# Nanobody substitutions against a Zixibacteria peptidyl-prolyl cis-trans isomerase

Target, possibly one domain of the full protein: MNVDCHYTLWLADSTGLVKGDKIDSSHDRPGSFKCQIGVRLILGWSEGMIGMKEGGTRRLLVPWKLGYGERGAGGAIPGKTNLIFEIDFLKAM

Starting nanobody: QVQLQESGGGLVQAGGSLRLSCTYSGQTYSITAVGWFRQAPGKERETVATIMRANGYTQYADAVKGRFTISRDNAKDTVYLEMNSLKPEDTAVYYCASMKISPYVDPDINWGQGTQVTVSS

The two are predicted to dock like this:
């Protein structure tokens, strides 16, 4: 399933419940984020977007095991970092 | 697409210092982080230091903590690596890279050409 959305990403604290630093947002770039569910996305996204409806907004609490794992991302995000996303589902495509 | 160019490499005595520069251009609004990586002969490329574009948050490899400092000048689209107390084991080709970190598992990475740093004893 192909989707069109916006998102914002924060690092979360060790509990996974409290937003830390904002890392990325599609709102800060031209256009929206278009992706295919289950294709190269972190597991927290592929699982967390199931059942979203057009025009809906969902907050995802992504434990690090469903995020970038023990390895982290590019050396810039440490391993075992919990994440929080907020996703605006624009439409299914 | 992002293009990166390193400069400042060279030969230095152990205990000395160097400052590397990396200038980047192109679609720079897509960059989430910029970093320095290095590869010594016969070894895998490894992360040295990274800096997040939005908030300036830094990460360092354990081997360089306290000796190396990454910084940025957003007005010049430039990232620096100040290398102090250099050791022969710091000898490597140093690469600058830009990274787009996103909901995808793997970041999109663009690499510079590399600059040689050689630390003599």
């Amino acid at each position: 399933m192909n989707v069109d959305c916006h998102y914002t990403l924060w690092l979360a604290d060790s509990t996974g419940l409290v937003k830390g630093d904002k890392i990325d947002s599609s709102h800060d770039r031209p256009g929206s984020f278009k992706c295919q569910i289950g294709v190269r996305l972190i597991l927290g996204w592929s699982e967390g977007m199931i059942g979203m409806k057009e025009g809906g907004t969902r907050r995802l609490l992504v434990p690090w095991k469903l995020g970038y794992g023990e390895r982290g991302a590019g050396g810039a995000i440490p391993g075992k970092t919990n994440l929080i996303f907020e996703i605006d589902f624009l439409k299914a495509m | 697409q992002v293009q990166l160019q390193e400069s400042g490499g060279g030969l230095v005595q152990a205990g000395g210092s160097l400052r590397l520069s990396c200038t980047y251009s192109g679609q720079t609004y897509s960059i989430t982080a910029v970093g320095w990586f290095r590869q010594a002969p016969g070894k895998e490329r490894e992360t040295v230091a990274t800096i997040m574009r939005a908030n300036g948050y830094t990460q360092y490899a354990d081997a360089v903590k306290g000796r190396f400092t990454i910084s940025r000048d957003n007005a010049k689209d430039t990232v620096y690596l100040e290398m102090n107390s250099l050791k022969p084991e710091d000898t490597a080709v140093y690469y600058c890279a830009s990274m787009k970190i996103s909901p995808y598992v793997d970041p999109d990475i663009n690499w510079g050409q590399g600059t040689q740093v050689t630390v003599s004893s």

The site comprised an aromatic pocket on the isomerase (Y7, F33, W45, Y68, F85) and its surroundings, chiefly D21–D24, D28–P30, R40–I42 and A73–P78. The nanobody's CDR3 lay across the pocket, with CDR1 and CDR2 alongside. Numbering is sequential along each chain, not by an antibody scheme.

All structures and binding changes described here were predicted, not measured. Each step made substitutions in the working design, the best nanobody up to that point, and was compared with it.

## 1. Y104->F/P107->H

In CDR3, Y104 lay against target F33, R40 and L41, while P107 grazed target G74. The pair was flagged as probably binding more loosely and was dropped.

F104 kept the tyrosine's packing and H107 reached target A73, but binder Y29 lost target R29 and P30. Removing the tyrosine hydroxyl or the rigid proline may have shifted the fit.

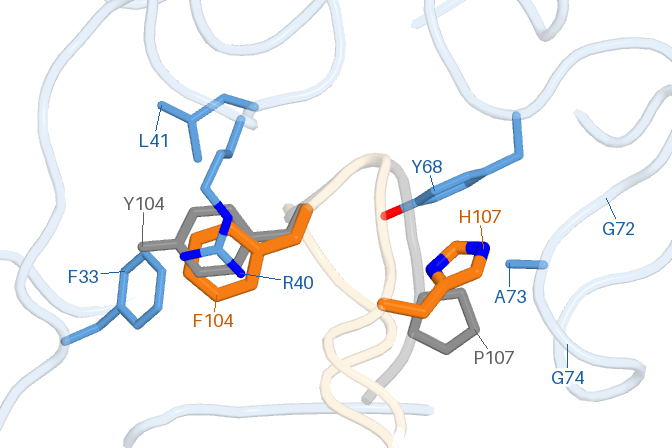
Y104->F/P107->H near target F33, R40, L41 and A73, with old side chains gray, new ones orange and target residues blue. In every panel, a dashed line is a polar contact in that particular model; a bond that most other predictions lack is treated as absent in the text.

## 2. M52->I/Y57->H/Y104->D

In CDR2, M52 contacted target I23 and A76, and Y57 skimmed target D21; Y104 sat as before. The result was much poorer predicted binding, and the set was discarded.

No reliable complex emerged. A small, charged aspartate was plausibly a poor match for target F33 and L41, although it was not tested alone.

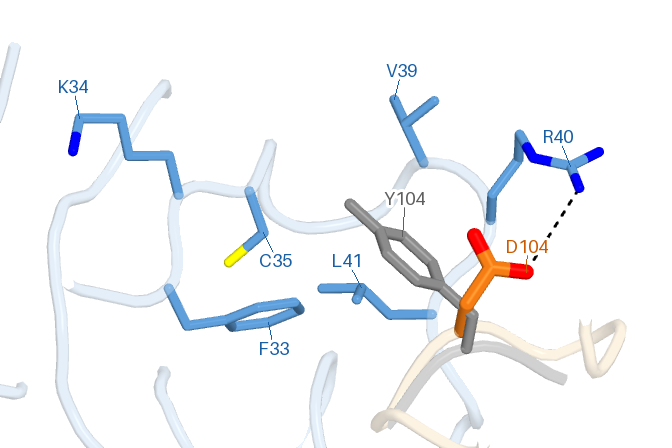
Y104->D beside target F33, R40 and L41.

## 3. Y29->F/I101->W

Y29 of CDR1 rested on target R29 and P30, and I101 of CDR3 on target A73 and I77. These substitutions greatly weakened modelled binding and were not kept.

F29 retained little contact. W101 reached target Y7, L9, D24, Y68 and F85, but binder P103 lost target Y7 and F85. The bulky indole apparently competed with the proline for the pocket.

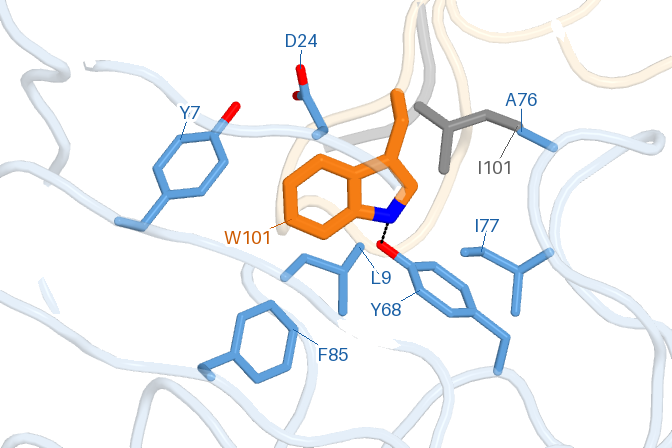
I101->W among target Y7, L9, D24, Y68, I77 and F85.

## 4. Y57->N/P103->I

Y57 lay at the edge of the interface. P103 nestled among target Y7, F33, W45 and F85, with a backbone hydrogen bond to target I42. The variant was expected to bind far more loosely and was rejected.

Its placement on the target was uncertain. Isoleucine is hydrophobic but lacks the ring that fixes proline's backbone, which may have shaped the loop for this pocket.

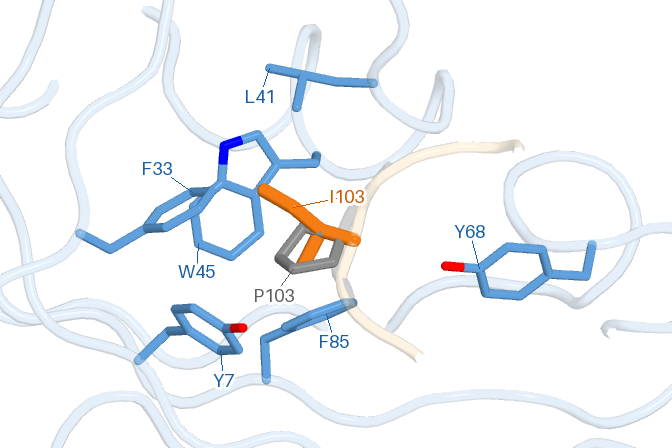
P103->I with target Y7, F33, W45 and F85.

## 5. I101->M/P103->Q/V105->Y

Alongside I101 and P103, this step changed V105, which contacted target L41 and I42 and formed a backbone hydrogen bond with target R40. Predicted binding was much poorer, so the working design stood.

No dependable binding mode was found. A polar amide in the aromatic pocket and a bulky ring replacing valine were both plausible causes.

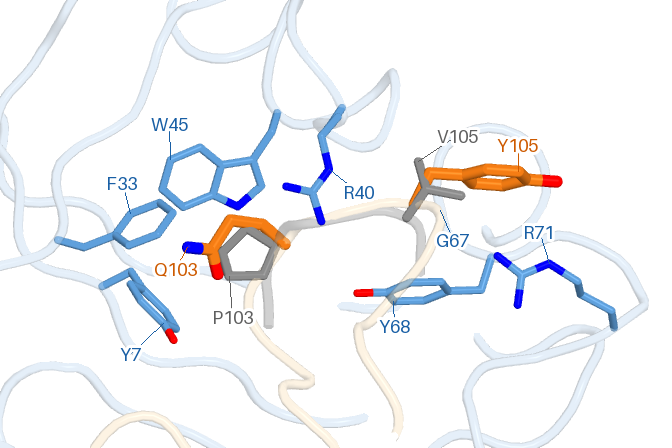
P103->Q/V105->Y near target Y7, F33, R40, W45 and Y68.

## 6. Y29->I/V105->P/P107->I

Y29 covered target R29 and P30, V105 paired with the backbone of target R40, and P107 brushed target G74. The substitutions sharply weakened predicted binding and were abandoned.

The complex could not be modelled with confidence. Proline lacks a backbone NH and restricts loop geometry, so it may have disrupted the pairing at position 105.

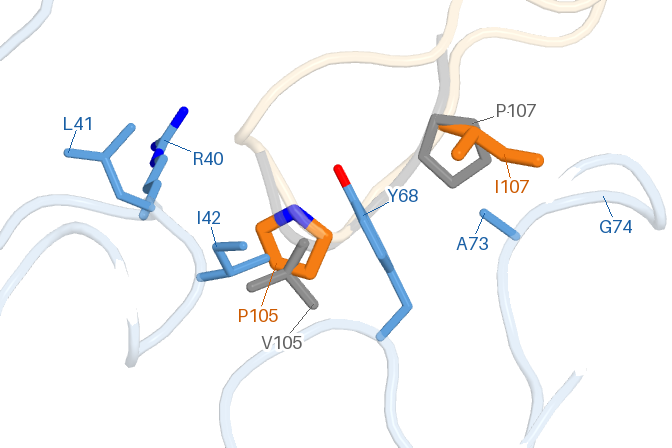
V105->P/P107->I near target R40, L41, I42 and G74.

## 7. Y29->V/Q59->I/P103->L

Q59 in CDR2 leaned on target P78, while Y29 and P103 held their starting contacts. The set was flagged as probably a far looser binder and was dropped.

Again no trustworthy pose resulted. As with isoleucine, leucine's hydrophobicity seemed insufficient to replace the proline, though the accompanying substitutions may have contributed.

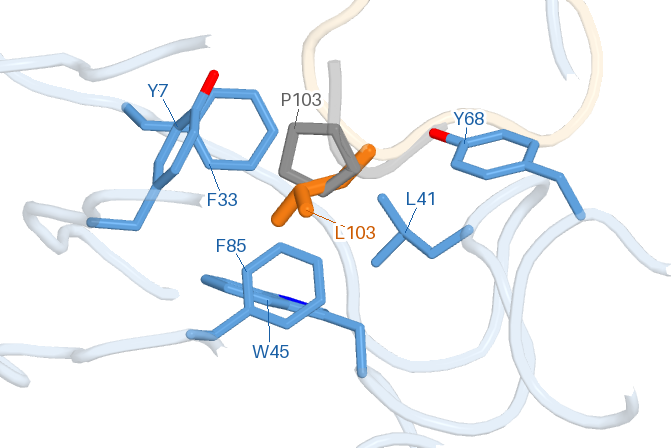
P103->L with target Y7, F33, W45 and F85.

## 8. M52->V/K100->L

M52 contacted target I23 and A76, and K100 in CDR3 placed a positive charge near target R29. Predicted binding improved, and both substitutions entered the working design.

V52 kept the contact with target I23, and L100 only grazed the arginine. Binder T32 gained packing and a hydrogen bond with target D24, and binder N55 bonded to the backbone of target K22. Relief of charge repulsion and closer seating around the smaller valine could each have helped.

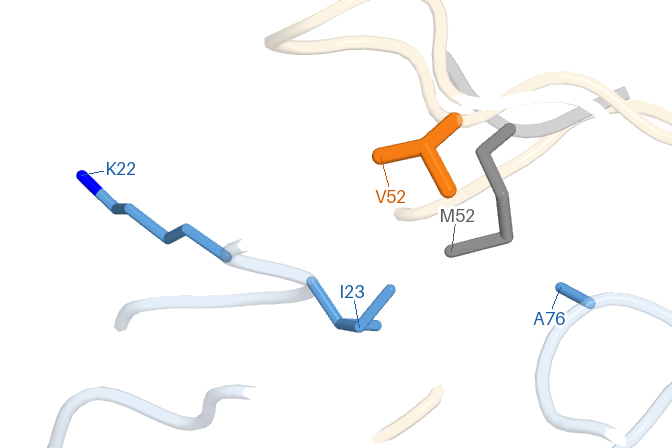
M52->V beside target K22, I23 and A76.

## 9. Y29->F/T32->M/P103->Y

T32 in CDR1 now touched target I23 and hydrogen-bonded to target D24; the contacts of Y29 and P103 were unchanged. The substitutions greatly weakened computed binding and were discarded.

No convincing complex formed. Methionine could not supply threonine's hydroxyl, and tyrosine was probably too large for the proline's place.

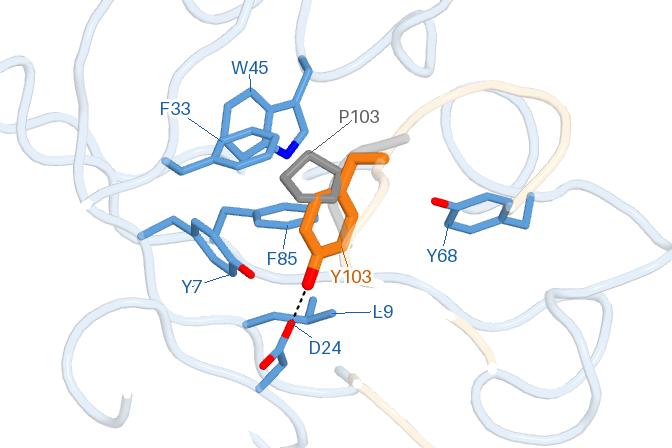
P103->Y among target Y7, F33, W45, Y68 and F85.

## 10. A54->I/N55->S/S102->T

In CDR2, A54 had no consistent contact and N55 bonded to the backbone of target K22. In CDR3, the backbone of S102 bonded to target Y68. The variant was expected to bind more tightly and became the working design.

S55 and T102 preserved those hydrogen bonds, and I54 brushed target D28. Binder L100 settled against target R29, while I101 lost target I77. The beta-branched side chains may have steadied the loops, but the contacts offered no clear explanation.

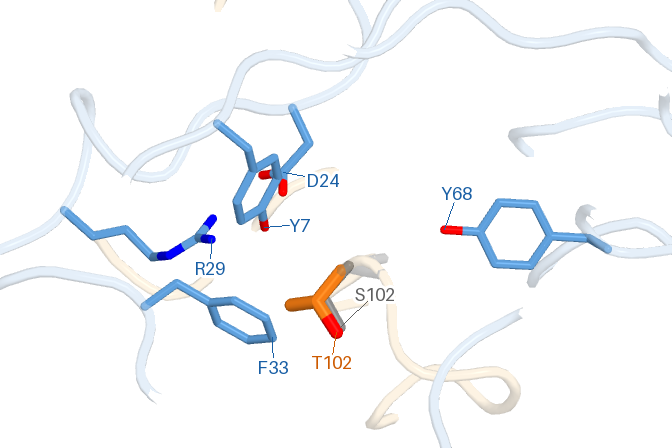
S102->T near target Y7, D24, R29, F33 and Y68.

## 11. S30->R/Y57->G/M99->I

S30 in CDR1 skimmed target R29, Y57 now lay on target L11, D21 and I23, and M99 in CDR3 met target G74. Predicted binding was essentially unaffected, and the set was not adopted.

R30 made no lasting contact, G57 gave up the ring's packing, and I99 stayed on target G74. Binder S55 gained a hydrogen bond to target D21 and I101 regained target I77, possibly offsetting the losses.

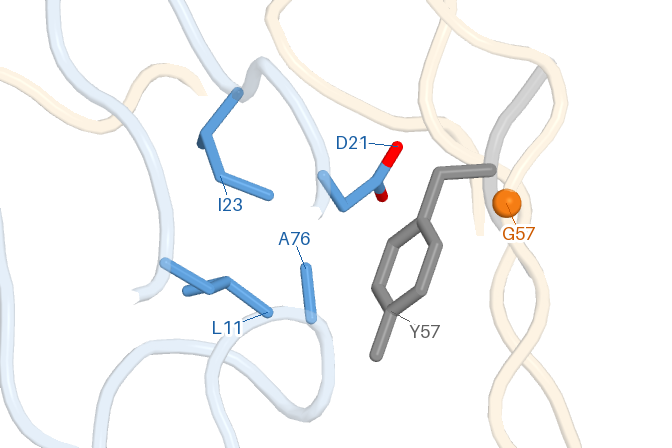
Y57->G beside target L11, D21 and I23.

## 12. Y29->S/M99->I

Y29 still covered target R29 and P30, and M99 touched target G74. The pair left modelled binding about the same, and the working design stayed.

S29 made only glancing contact and I99 kept methionine's partner. Binder I101 again recovered target I77, while P103 lost target F85. The ring at position 29 appeared dispensable, unless I99 masked its loss.

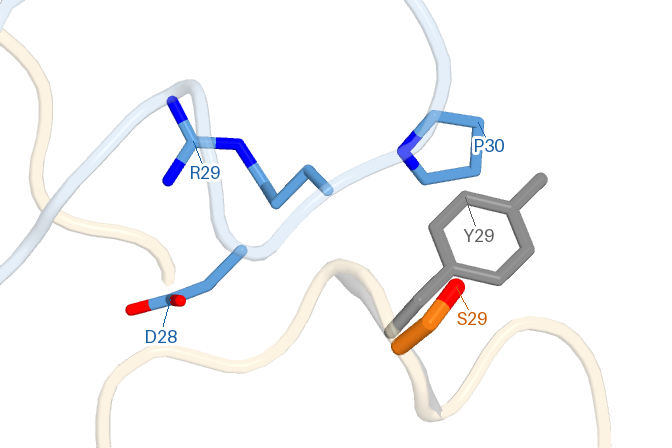
Y29->S near target D28, R29 and P30.

## 13. I101->F/P103->F

I101 contacted target A73, and P103 occupied the aromatic pocket. The pair was flagged as probably binding far more loosely and was rejected.

No reliable pose was obtained. Two phenyl rings so close together probably overfilled the pocket, despite its aromatic lining.

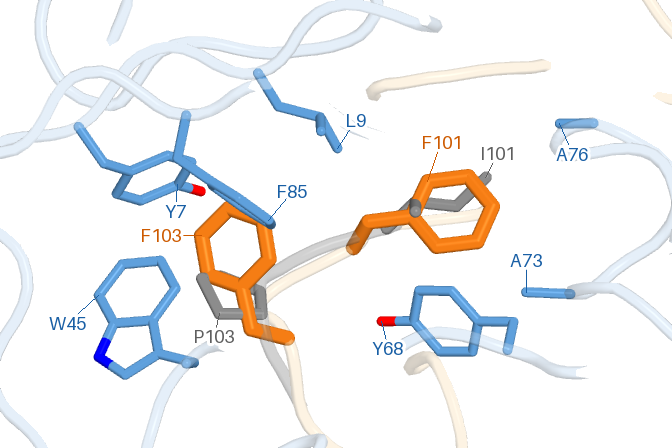
I101->F/P103->F among target Y7, W45, Y68, A73 and F85.

## 14. T32->Q/Y57->R/D106->Q

T32 engaged target I23 and D24, and Y57 covered target L11, D21 and I23. D106 in CDR3, originally salt-bridged to target R71, now scarcely reached it. Predicted binding was much poorer, and none was kept.

Q32 still bonded to target D24, R57 formed a salt bridge with target D21, and Q106 had no steady partner. However, binder positions 32, 52 and 57 all lost target I23, and S55 lost its bond to target K22. An exposed salt bridge apparently could not make up for this.

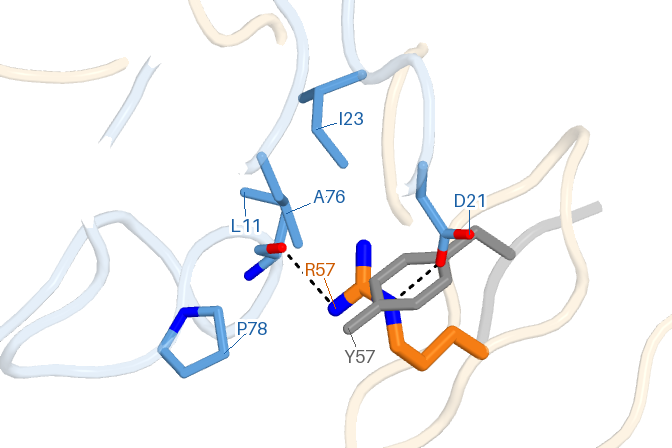
Y57->R near target L11, D21, I23 and A76.

## 15. T50->N/Y57->N

T50 in CDR2 rested on target G75 and A76 and bonded to the G75 backbone; Y57 sat as before. The pair weakened predicted binding and was dropped.

N50 kept the hydrogen bond but not the packing. N57 bonded to target D21 but left target L11 and I23. Since glycine had been tolerated at position 57, the lost threonine packing was the likelier cause.

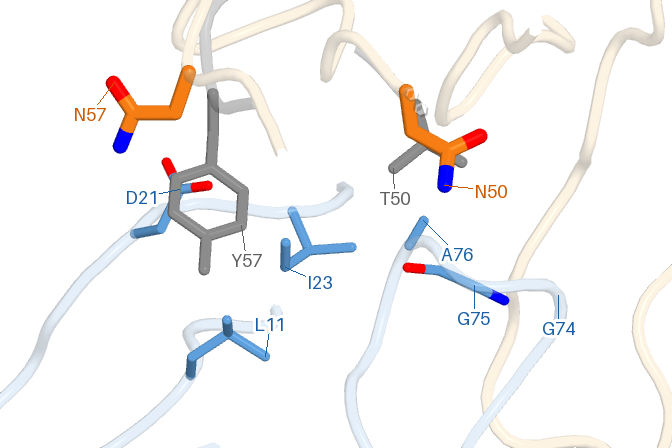
T50->N/Y57->N near target D21, I23, G75 and A76.

## 16. Y29->T/Y57->L

The two tyrosines covered target R29 and P30, and target L11, D21 and I23, respectively. The variant was predicted to be indistinguishable from the working design, which was retained.

T29 made only light contact, L57 kept just target D21, and binder Q59 gained target A76. Neither ring seemed essential.

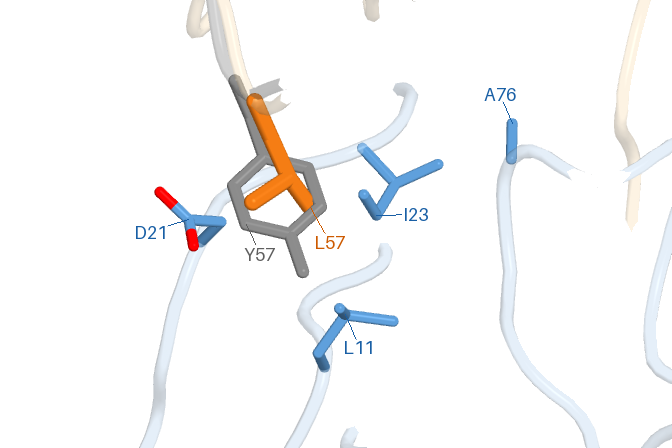
Y57->L beside target L11, D21 and I23.

## 17. M99->N/Y104->L

M99 met target G74, and Y104 spanned target F33, R40 and L41. Computed binding was much poorer, and the pair was discarded.

N99 had no stable contact, and L104 retained only target R40. Binder I101 shifted toward target I23 and D24, and T32 lost its hydrogen bond. Losing nonpolar support on both sides of the CDR3 tip probably unseated the loop.

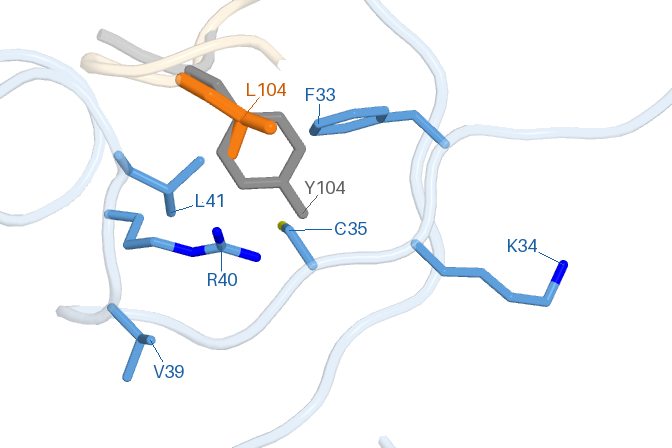
Y104->L beside target F33, R40 and L41.

## 18. M99->I/I109->F

M99 touched target G74, whereas I109, late in CDR3, had no regular partner. The pair strengthened predicted binding and was carried forward.

Both I99 and F109 lay against target G74, and binder I101 regained target I77. Glycine leaves its backbone exposed, offering a flat surface for a ring. Because M99->I had appeared in two neutral steps, F109 was the likelier contributor, though it was never tested alone.

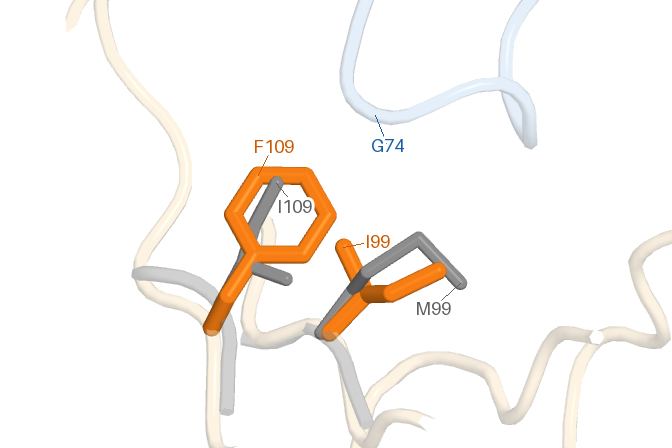
M99->I/I109->F beside target G74.

## The final design and the target's preferences

The best design carried M52->V/A54->I/N55->S/M99->I/K100->L/S102->T/I109->F. Its modelled interface was confident, and it was predicted to bind far better than the starting nanobody.

Final nanobody: QVQLQESGGGLVQAGGSLRLSCTYSGQTYSITAVGWFRQAPGKERETVATIVRISGYTQYADAVKGRFTISRDNAKDTVYLEMNSLKPEDTAVYYCASILITPYVDPDFNWGQGTQVTVSS

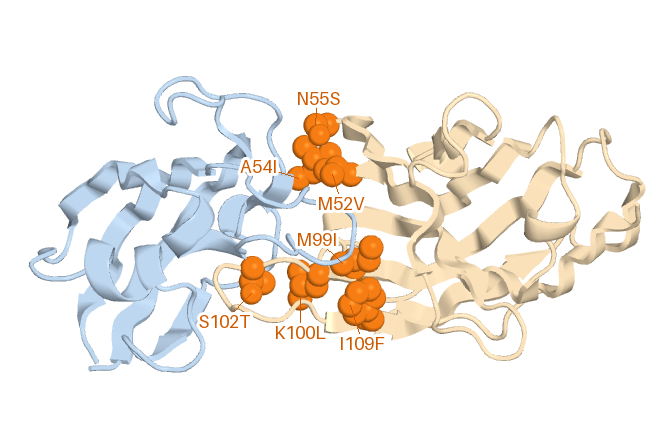
The final complex, with the target pale blue, the nanobody pale orange and side chains that differ from the start as orange spheres.

Although substitutions were always tested in groups, the predictions consistently favored preserving the CDR3 tip. This meant P103 in the aromatic pocket, a compact hydrophobic I101 beside it, and Y104 across target F33, R40 and L41. Backbone hydrogen bonds ran from binder positions 102, 103 and 105 to target Y68, I42 and R40, with valine favored at 105.

Around this core, the predictions favored nonpolar side chains at binder positions 99 and 109 against target G74, and leucine over lysine at 100 near target R29. They also favored small residues along the rim: binder T32 at target D24, T50 at target G75 and A76, V52 at target I23, and S55 at target K22. Binder positions 29 and 57 were more permissive.

The predictions argued against replacing the binder's P103, crowding the pocket from position 101, removing the ring at 104, or trading close packing for exposed polar contacts.